Designing a minibinder for the J domain of Rsp1

The binder covers a mostly helical surface, together with an adjoining loop, on the J domain of the DnaJ-related protein Rsp1 from Schizosaccharomyces pombe. All structures and changes in binding described here are computed, not measured.

The target sequence is: DYYTILGAESTSSYVEIRQQYLKLVLRYHPDRNPGREAEVLPQFQLIQKAHEVLKDPKLRELFDQRR

The starting binder, 94 residues long, is: MSLAEQIVIEMIKTVEKVPDKEARDKALKTLYEMLGRIIEDLNKKENRDFVKKSARELIEFIANNPAFSKYASLLKVLGDLLIDTVDDIEAKLQ

Co-folded model of the target and the binder:
Amino acid sequence: DYYTILGAESTSSYVEIRQQYLKLVLRYHPDRNPGREAEVLPQFQLIQKAHEVLKDPKLRELFDQRR
Amino acid sequence: MSLAEQIVIEMIKTVEKVPDKEARDKALKTLYEMLGRIIEDLNKKENRDFVKKSARELIEFIANNPAFSKYASLLKVLGDLLIDTVDDIEAKLQ
């Protein structure tokens, strides 16, 4: 569930989605985790995917329809 | 503090870690100019246009300059997020 991955709600505004995304990027981006790059990369990739879907109105609508 | 301010501040913190002084100072100059426009007022179109144009130019400068190679991925993510944030403000003012 992309909302759960971002720590957001299905009712979250796009601003709230971006705020959560920024927070998680700063925590899980490999460049912010020296020595732990391989450990954080899978979570970072999930965060990127969730943001890619939820920031796009068409993709978000399709996801909301299928959940 | 607005989301745009937060993003630029994080970009500044990241660029400050770059050891090459000339590259670092050039990127910091652009980042502080963008921050000034964001603090002034993003309800003004010229400030939004300046911030987006400057962010795009900065992303390209970073991508083409080996001095940033360690941080280029993070800086691109942050720069793209800044542009998206400014676009969202513009859409709300329509």

From the binder's helix 1, Leu3, Ile7 and Glu10 lie along target Arg18, Gln19, Leu22 and Leu26. Its helix 4 runs from target His29, Asp31 and Arg32, across Val25 and Tyr21, to Arg18 and Lys55. Each step alters the best design so far and is compared with it, and substitutions are kept only where stated.

The first step, S73E/T85K, gives a large predicted loss. Binder Ser73 normally hydrogen bonds to target His29, and binder Thr85 grazes target Arg18. The variant cannot be placed reliably on the target. Repulsion is plausible at both sites, with glutamate near target Asp31 and lysine near Arg18.

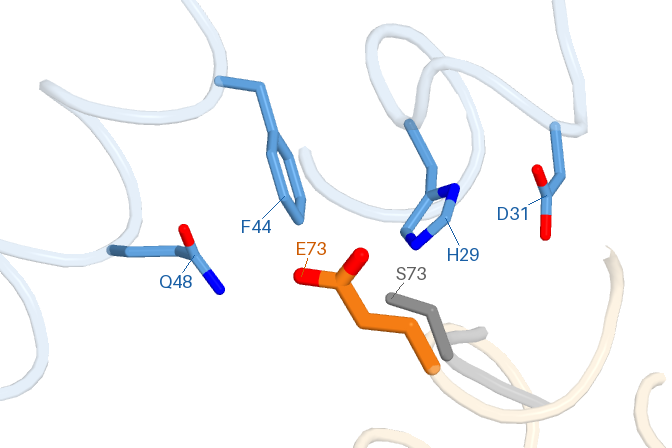
S73E is shown with target His29, Asp31, Phe44 and Gln48, with the old side chain gray, the new one orange and target residues blue. Throughout, dashed lines are the polar contacts of just the one model drawn; a bond that most other predictions lack is treated as absent in the text.

I7M/L81H is expected to reduce affinity sharply. Binder Ile7 rests on target Leu22, while binder Leu81 fits among target Arg18, Tyr21 and Leu22. No dependable complex emerges after the change. A polar histidine may suit this largely nonpolar contact poorly, although the methionine could contribute.

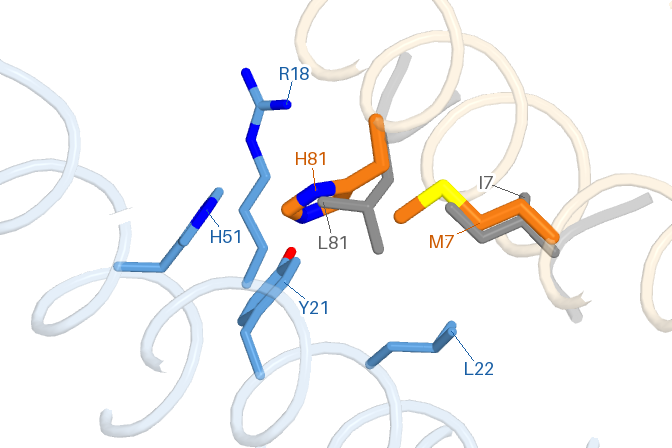
L81H and I7M appear with target Arg18, Tyr21, Leu22 and His51.

I39K/V77T brings a large predicted gain, and both substitutions are kept. Binder position 39, in helix 2, has no lasting contact with the target before or after. Binder Val77 touches target Tyr21 and Val25, whereas threonine, similar in shape but bearing a hydroxyl, retains only Val25. These contacts neither explain the gain nor show which substitution supplies it.

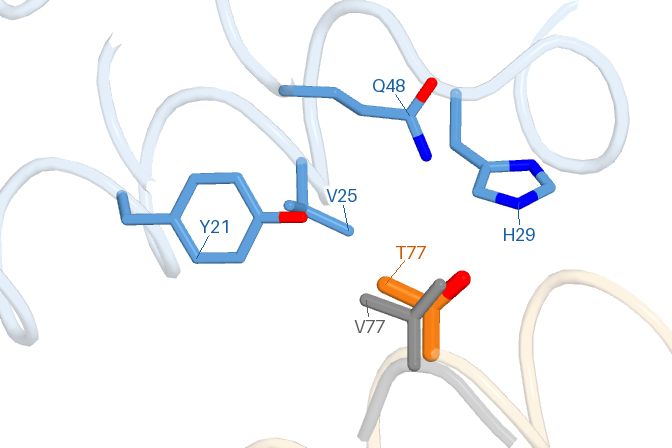
V77T is shown among target Tyr21, Val25, His29 and Gln48.

K70R is expected to enhance affinity and is carried forward. In a binder loop, Lys70 only brushes target Asp31, but arginine forms a hydrogen bond to that residue's backbone. Its longer reach and broad hydrogen-bonding tip probably help secure this edge of the interface.

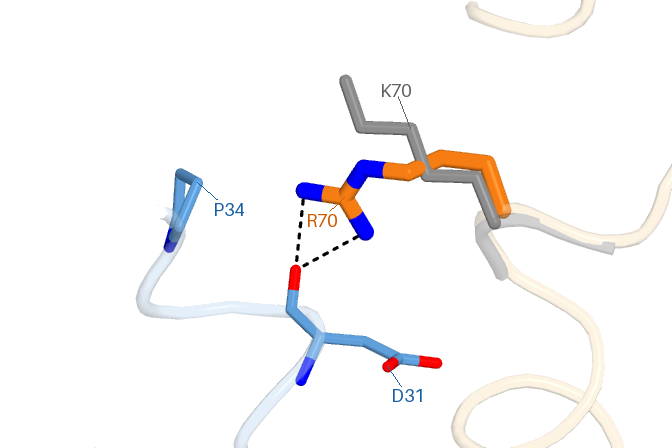
K70R is shown beside target Asp31 and Pro34.

S73E, now on its own, produces a predicted loss. The binder gives up its serine hydrogen bond to target His29 and places a negative charge near target Asp31. Either the missing bond or the repulsion could be responsible.

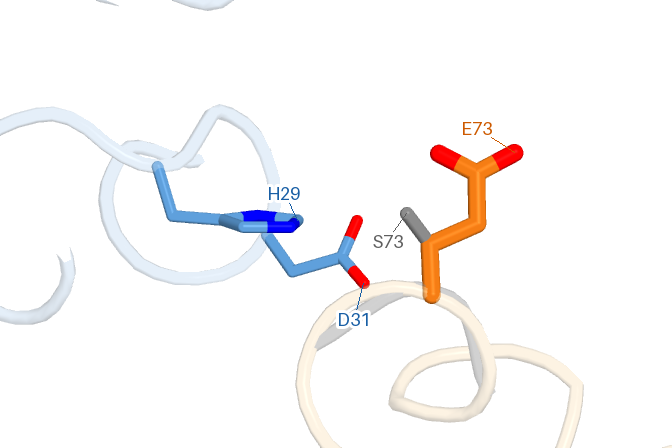
S73E appears with target His29 and Asp31.

D84Y/T85Y is expected to reduce affinity. Binder Asp84 trades its salt bridge with target Lys55 for a tyrosine that hydrogen bonds to Lys55 and leans on it and Arg18. Binder Tyr85 reaches target Val15. Elsewhere, binder Thr77 picks up target Tyr21, but binder Arg70 loses its backbone bond. The added packing apparently fails to repay the lost polar interactions.

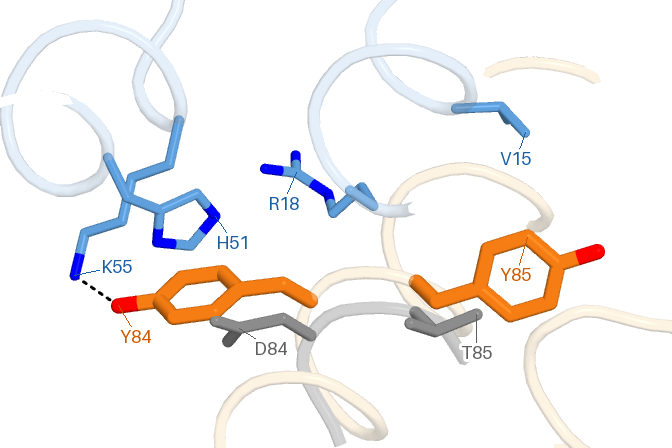
D84Y and T85Y are shown with target Val15, Arg18, His51 and Lys55.

With R70K/L78P comes a large predicted loss. The step removes the arginine that bonds to target Asp31 and replaces binder Leu78, which only skims target Leu22, Val25 and Leu26. The resulting binding arrangement is uncertain. Besides the reversal of an earlier gain, proline probably distorts helix 4, since it cannot donate a backbone hydrogen bond.

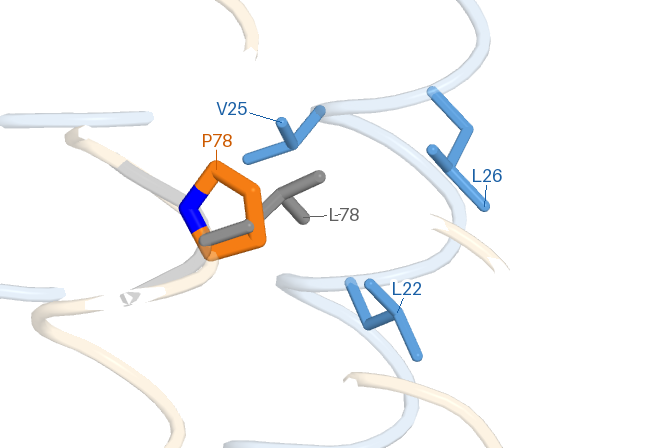
L78P, overlaid on the earlier design's pose, is shown with target Leu22, Val25 and Leu26.

I7F is expected to reduce affinity greatly. The phenylalanine keeps the isoleucine's contact with target Leu22 and extends to target Arg18, which also gains a hydrogen bond from binder Thr85. However, binder Leu81 comes away from both target residues, and binder Asp88 no longer lies against Arg18. The ring seems to crowd helix 4 out of its close fit.

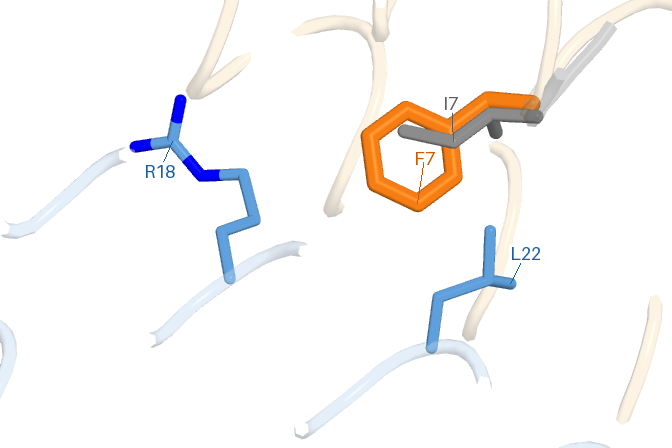
I7F is shown against target Arg18 and Leu22.

L74G/T77E leads to a large predicted loss. Binder Leu74 nestles against target His29, Asp31 and Arg32, with a backbone hydrogen bond to Asp31, and binder Thr77 touches target Val25. The variant has no trustworthy placement. Glycine removes the packing side chain and may loosen the helix, while glutamate would bring charge against a nonpolar surface.

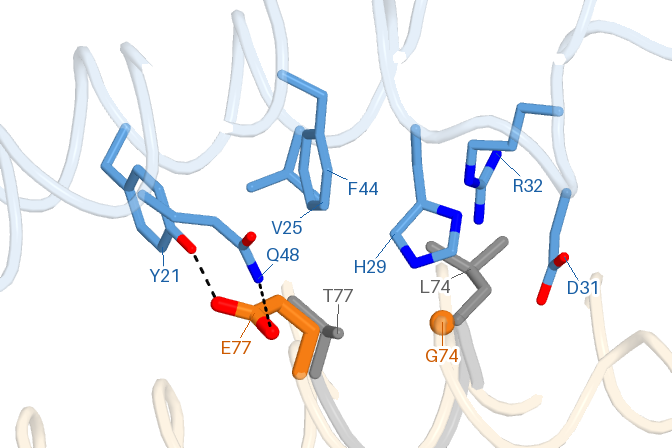
L74G and T77E appear with target residues including Tyr21, Val25, His29, Asp31 and Arg32.

L3Y is expected to reduce affinity. Like the leucine, the tyrosine lies on target Arg18, Gln19 and Leu22, and it adds a hydrogen bond to the Arg18 backbone. Binder Ser73 and Thr77 also gain hydrogen bonds. Yet binder Ile7 and Leu81 both lose target Leu22, and Leu81 loses target Arg18 too. As with I7F, a larger ring appears to cost its neighbours valuable packing.

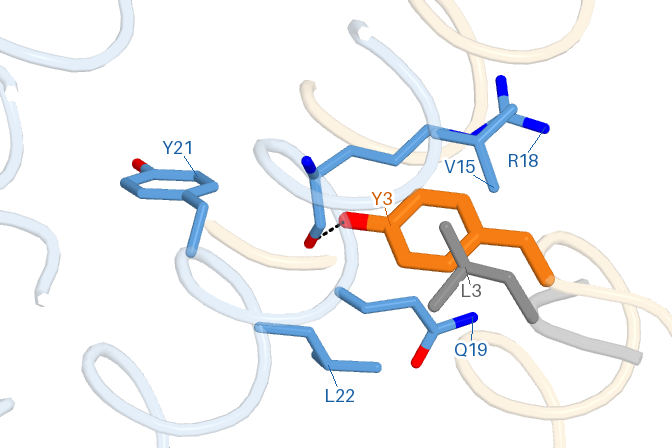
L3Y is shown with target Val15, Arg18, Gln19, Tyr21 and Leu22.

For S73T/D88R, the predicted loss is large. Binder Thr73 touches target His29 without the serine's hydrogen bond. At binder position 88, a salt bridge to target Arg18 gives way to an arginine pressed against that same positive residue. Repulsion is a likely cause, though the lost hydrogen bond may share the blame.

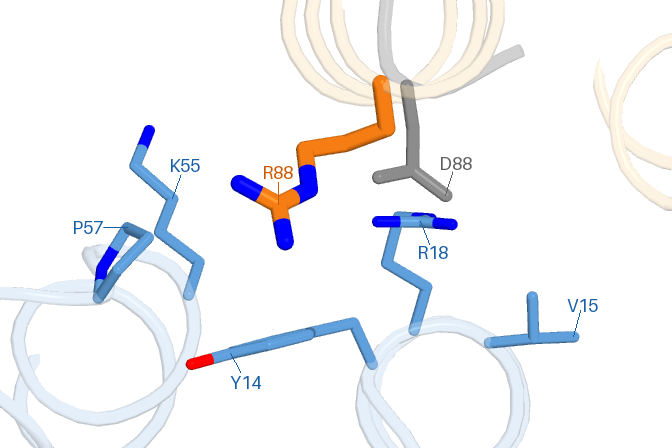
D88R appears with target Tyr14, Val15, Arg18, Lys55 and Pro57.

I7M/Y71K is expected to reduce affinity. Binder Met7 extends from target Leu22 to Arg18, while binder position 71 only grazes target Asp31 in either form. Target Leu22 gains binder Gln6 but loses binder Leu81. The binder also loses the Arg70 hydrogen bond and Asp88's packing on target Arg18. The resemblance to I7F suggests crowding by methionine, but its effect is not isolated.

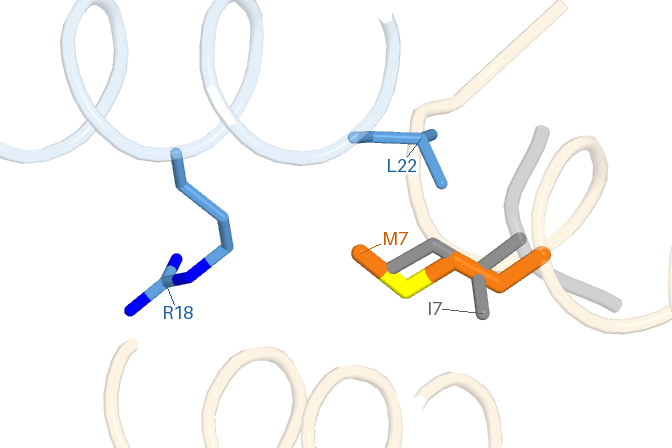
I7M is shown beside target Arg18 and Leu22.

T85D/D88E yields a predicted gain, and both substitutions are retained. Where binder Thr85 hardly reached target Arg18, aspartate lies against it and forms a salt bridge. Binder Glu88 preserves the existing bridge and packing with Arg18, and binder Thr77 gains contact with target Tyr21. Additional negative charge around the arginine is the likely benefit.

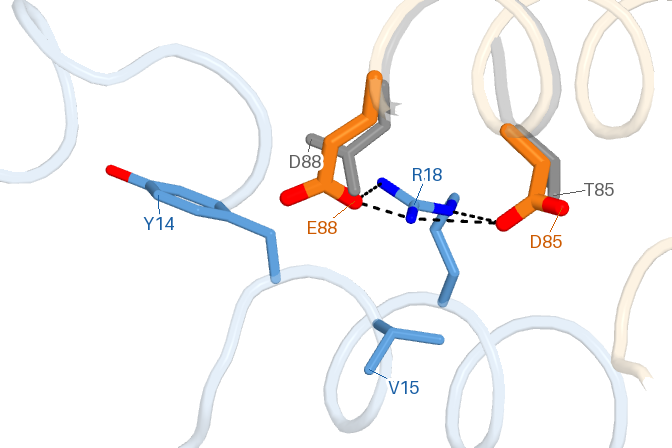
D88E and T85D are shown with target Tyr14, Val15 and Arg18.

A72R leaves predicted affinity about the same. Both alanine and arginine at this helix 4 position make only glancing contact with target Asp31, so the new positive charge seems to find no useful partner.

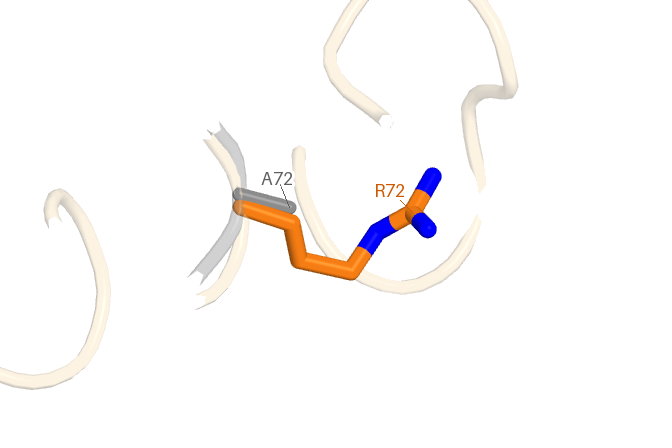
A72R is shown with no target residue near enough to be drawn.

E10M/L81D is expected to reduce affinity severely. Binder Glu10 rests on target Leu26, and binder Leu81 on target Arg18, Tyr21 and Leu22. No reliable complex is obtained for the variant. A short, charged aspartate is probably a poor replacement for leucine here, in line with the step containing L81H, though neither step changes position 81 alone.

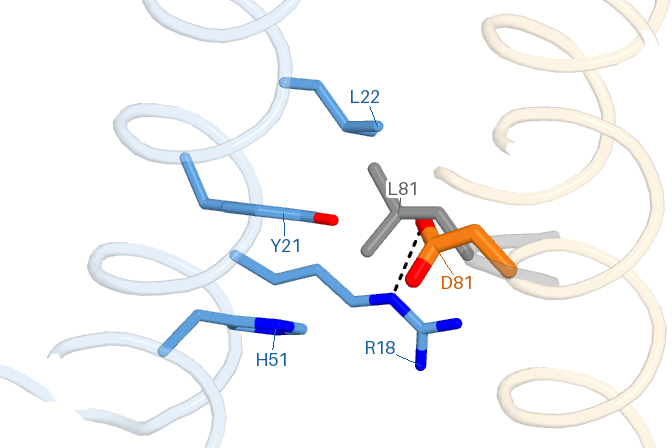
L81D appears among target Arg18, Tyr21, Leu22 and His51.

E88D makes no appreciable difference to predicted affinity, so binder Glu88 stays. Either acid lies against target Arg18 and forms a salt bridge with it. Since restoring the original aspartate costs little, the earlier gain from T85D/D88E most likely comes from binder Asp85.

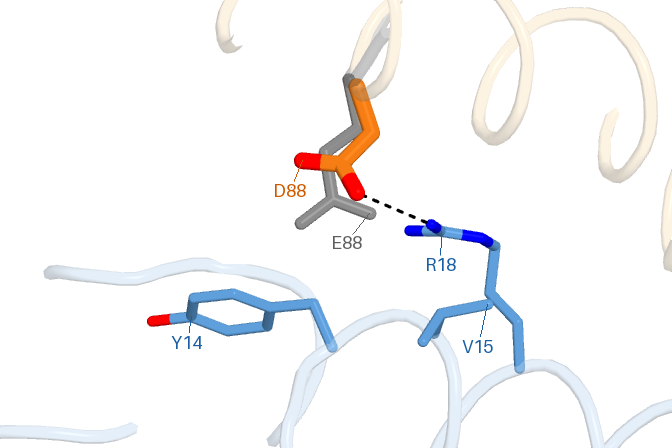
E88D is shown with target Tyr14, Val15 and Arg18.

I9E/E10Q is expected to leave affinity essentially unchanged. Binder position 9 makes no persistent target contact in either form, and glutamine at position 10 rests on target Leu26 as glutamate does. That contact appears not to need a charge.

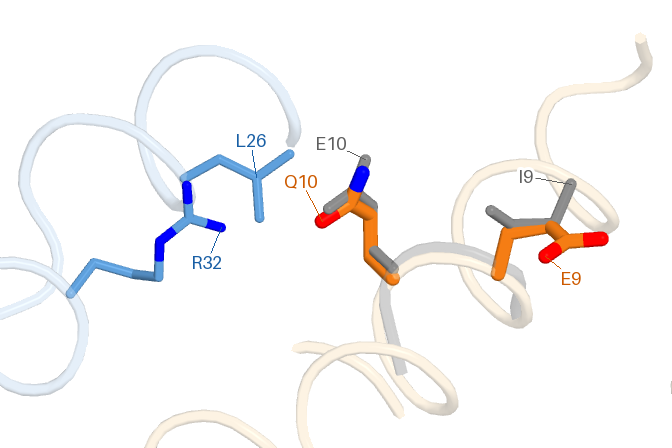
E10Q and I9E appear with target Leu26 and Arg32.

E10Q/E33K shows neither a predicted gain nor a loss. Binder Gln10 again keeps target Leu26, and binder position 33, in helix 2, has no stable target contact with either charge. A new contact between binder Thr77 and target His29 brings no evident benefit.

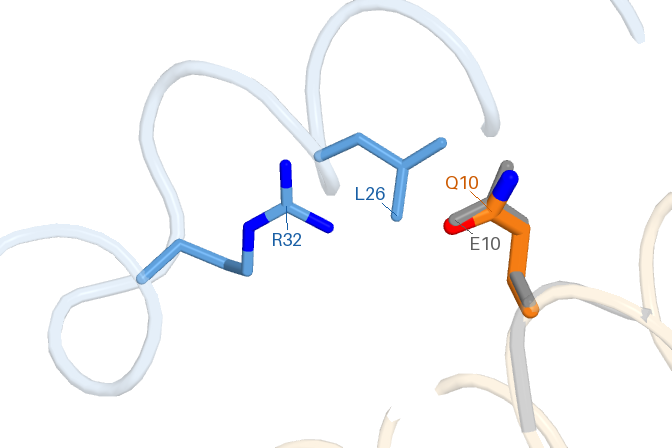
E10Q is shown beside target Leu26 and Arg32.

L74Y/T77N results in a large predicted loss. Binder Tyr74 still touches target His29, Asp31 and Arg32 and adds Val25, but the leucine's backbone hydrogen bonds to His29 and Asp31 disappear. Binder Asn77 hydrogen bonds to target Tyr21 while giving up Val25, and binder Ser73 loses its bond to target His29. Together the substitutions seem to unseat this end of helix 4.

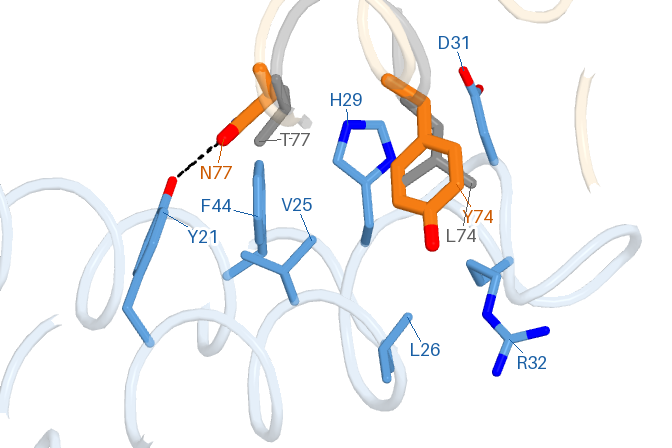
L74Y and T77N appear with target residues including Tyr21, Val25, His29, Asp31 and Arg32.

The best design overall carries I39K/K70R/V77T/T85D/D88E, with a confidently modelled interface and a large predicted gain over the start. Its sequence is: MSLAEQIVIEMIKTVEKVPDKEARDKALKTLYEMLGRIKEDLNKKENRDFVKKSARELIEFIANNPAFSRYASLLKTLGDLLIDDVDEIEAKLQ

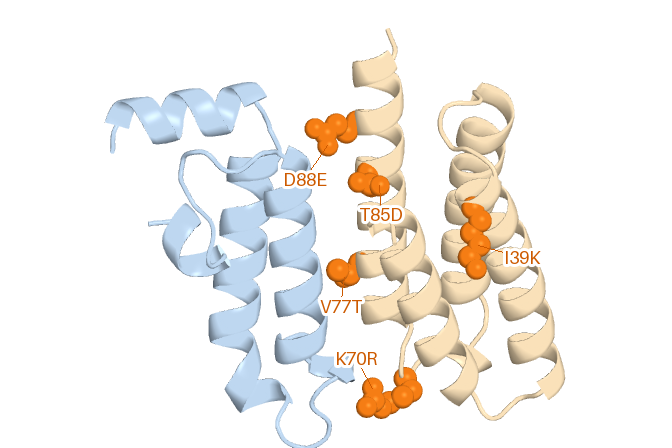
The whole final complex has the target in pale blue, the binder in pale orange and the side chains that differ from the start as orange spheres.

The predictions favor a binder with compact nonpolar side chains at Leu3, Ile7 and Leu81, fitted around target Arg18, Tyr21 and Leu22. Beside them they favor acids: binder Asp85 and either Asp or Glu at 88 for target Arg18, and binder Asp84 for target Lys55. Toward target His29 and Asp31, the preferred binder residues are Arg70 and Ser73 for hydrogen bonding and Leu74 for packing, with the small, branched Thr77 over target Tyr21 and Val25. The evidence for Thr77 is inseparable from Lys39, and that for binder positions 74, 81 and 84 also comes only from paired substitutions. Binder position 10 accepts glutamate or glutamine.

The predictions weigh against aromatic rings at binder positions 3 and 7, negative charge at 73, positive charge facing target Arg18, polar replacements for binder Leu81, and proline or glycine in the contacting stretch of helix 4. New contacts tend not to improve predicted affinity when they displace the packing and hydrogen bonds already in place.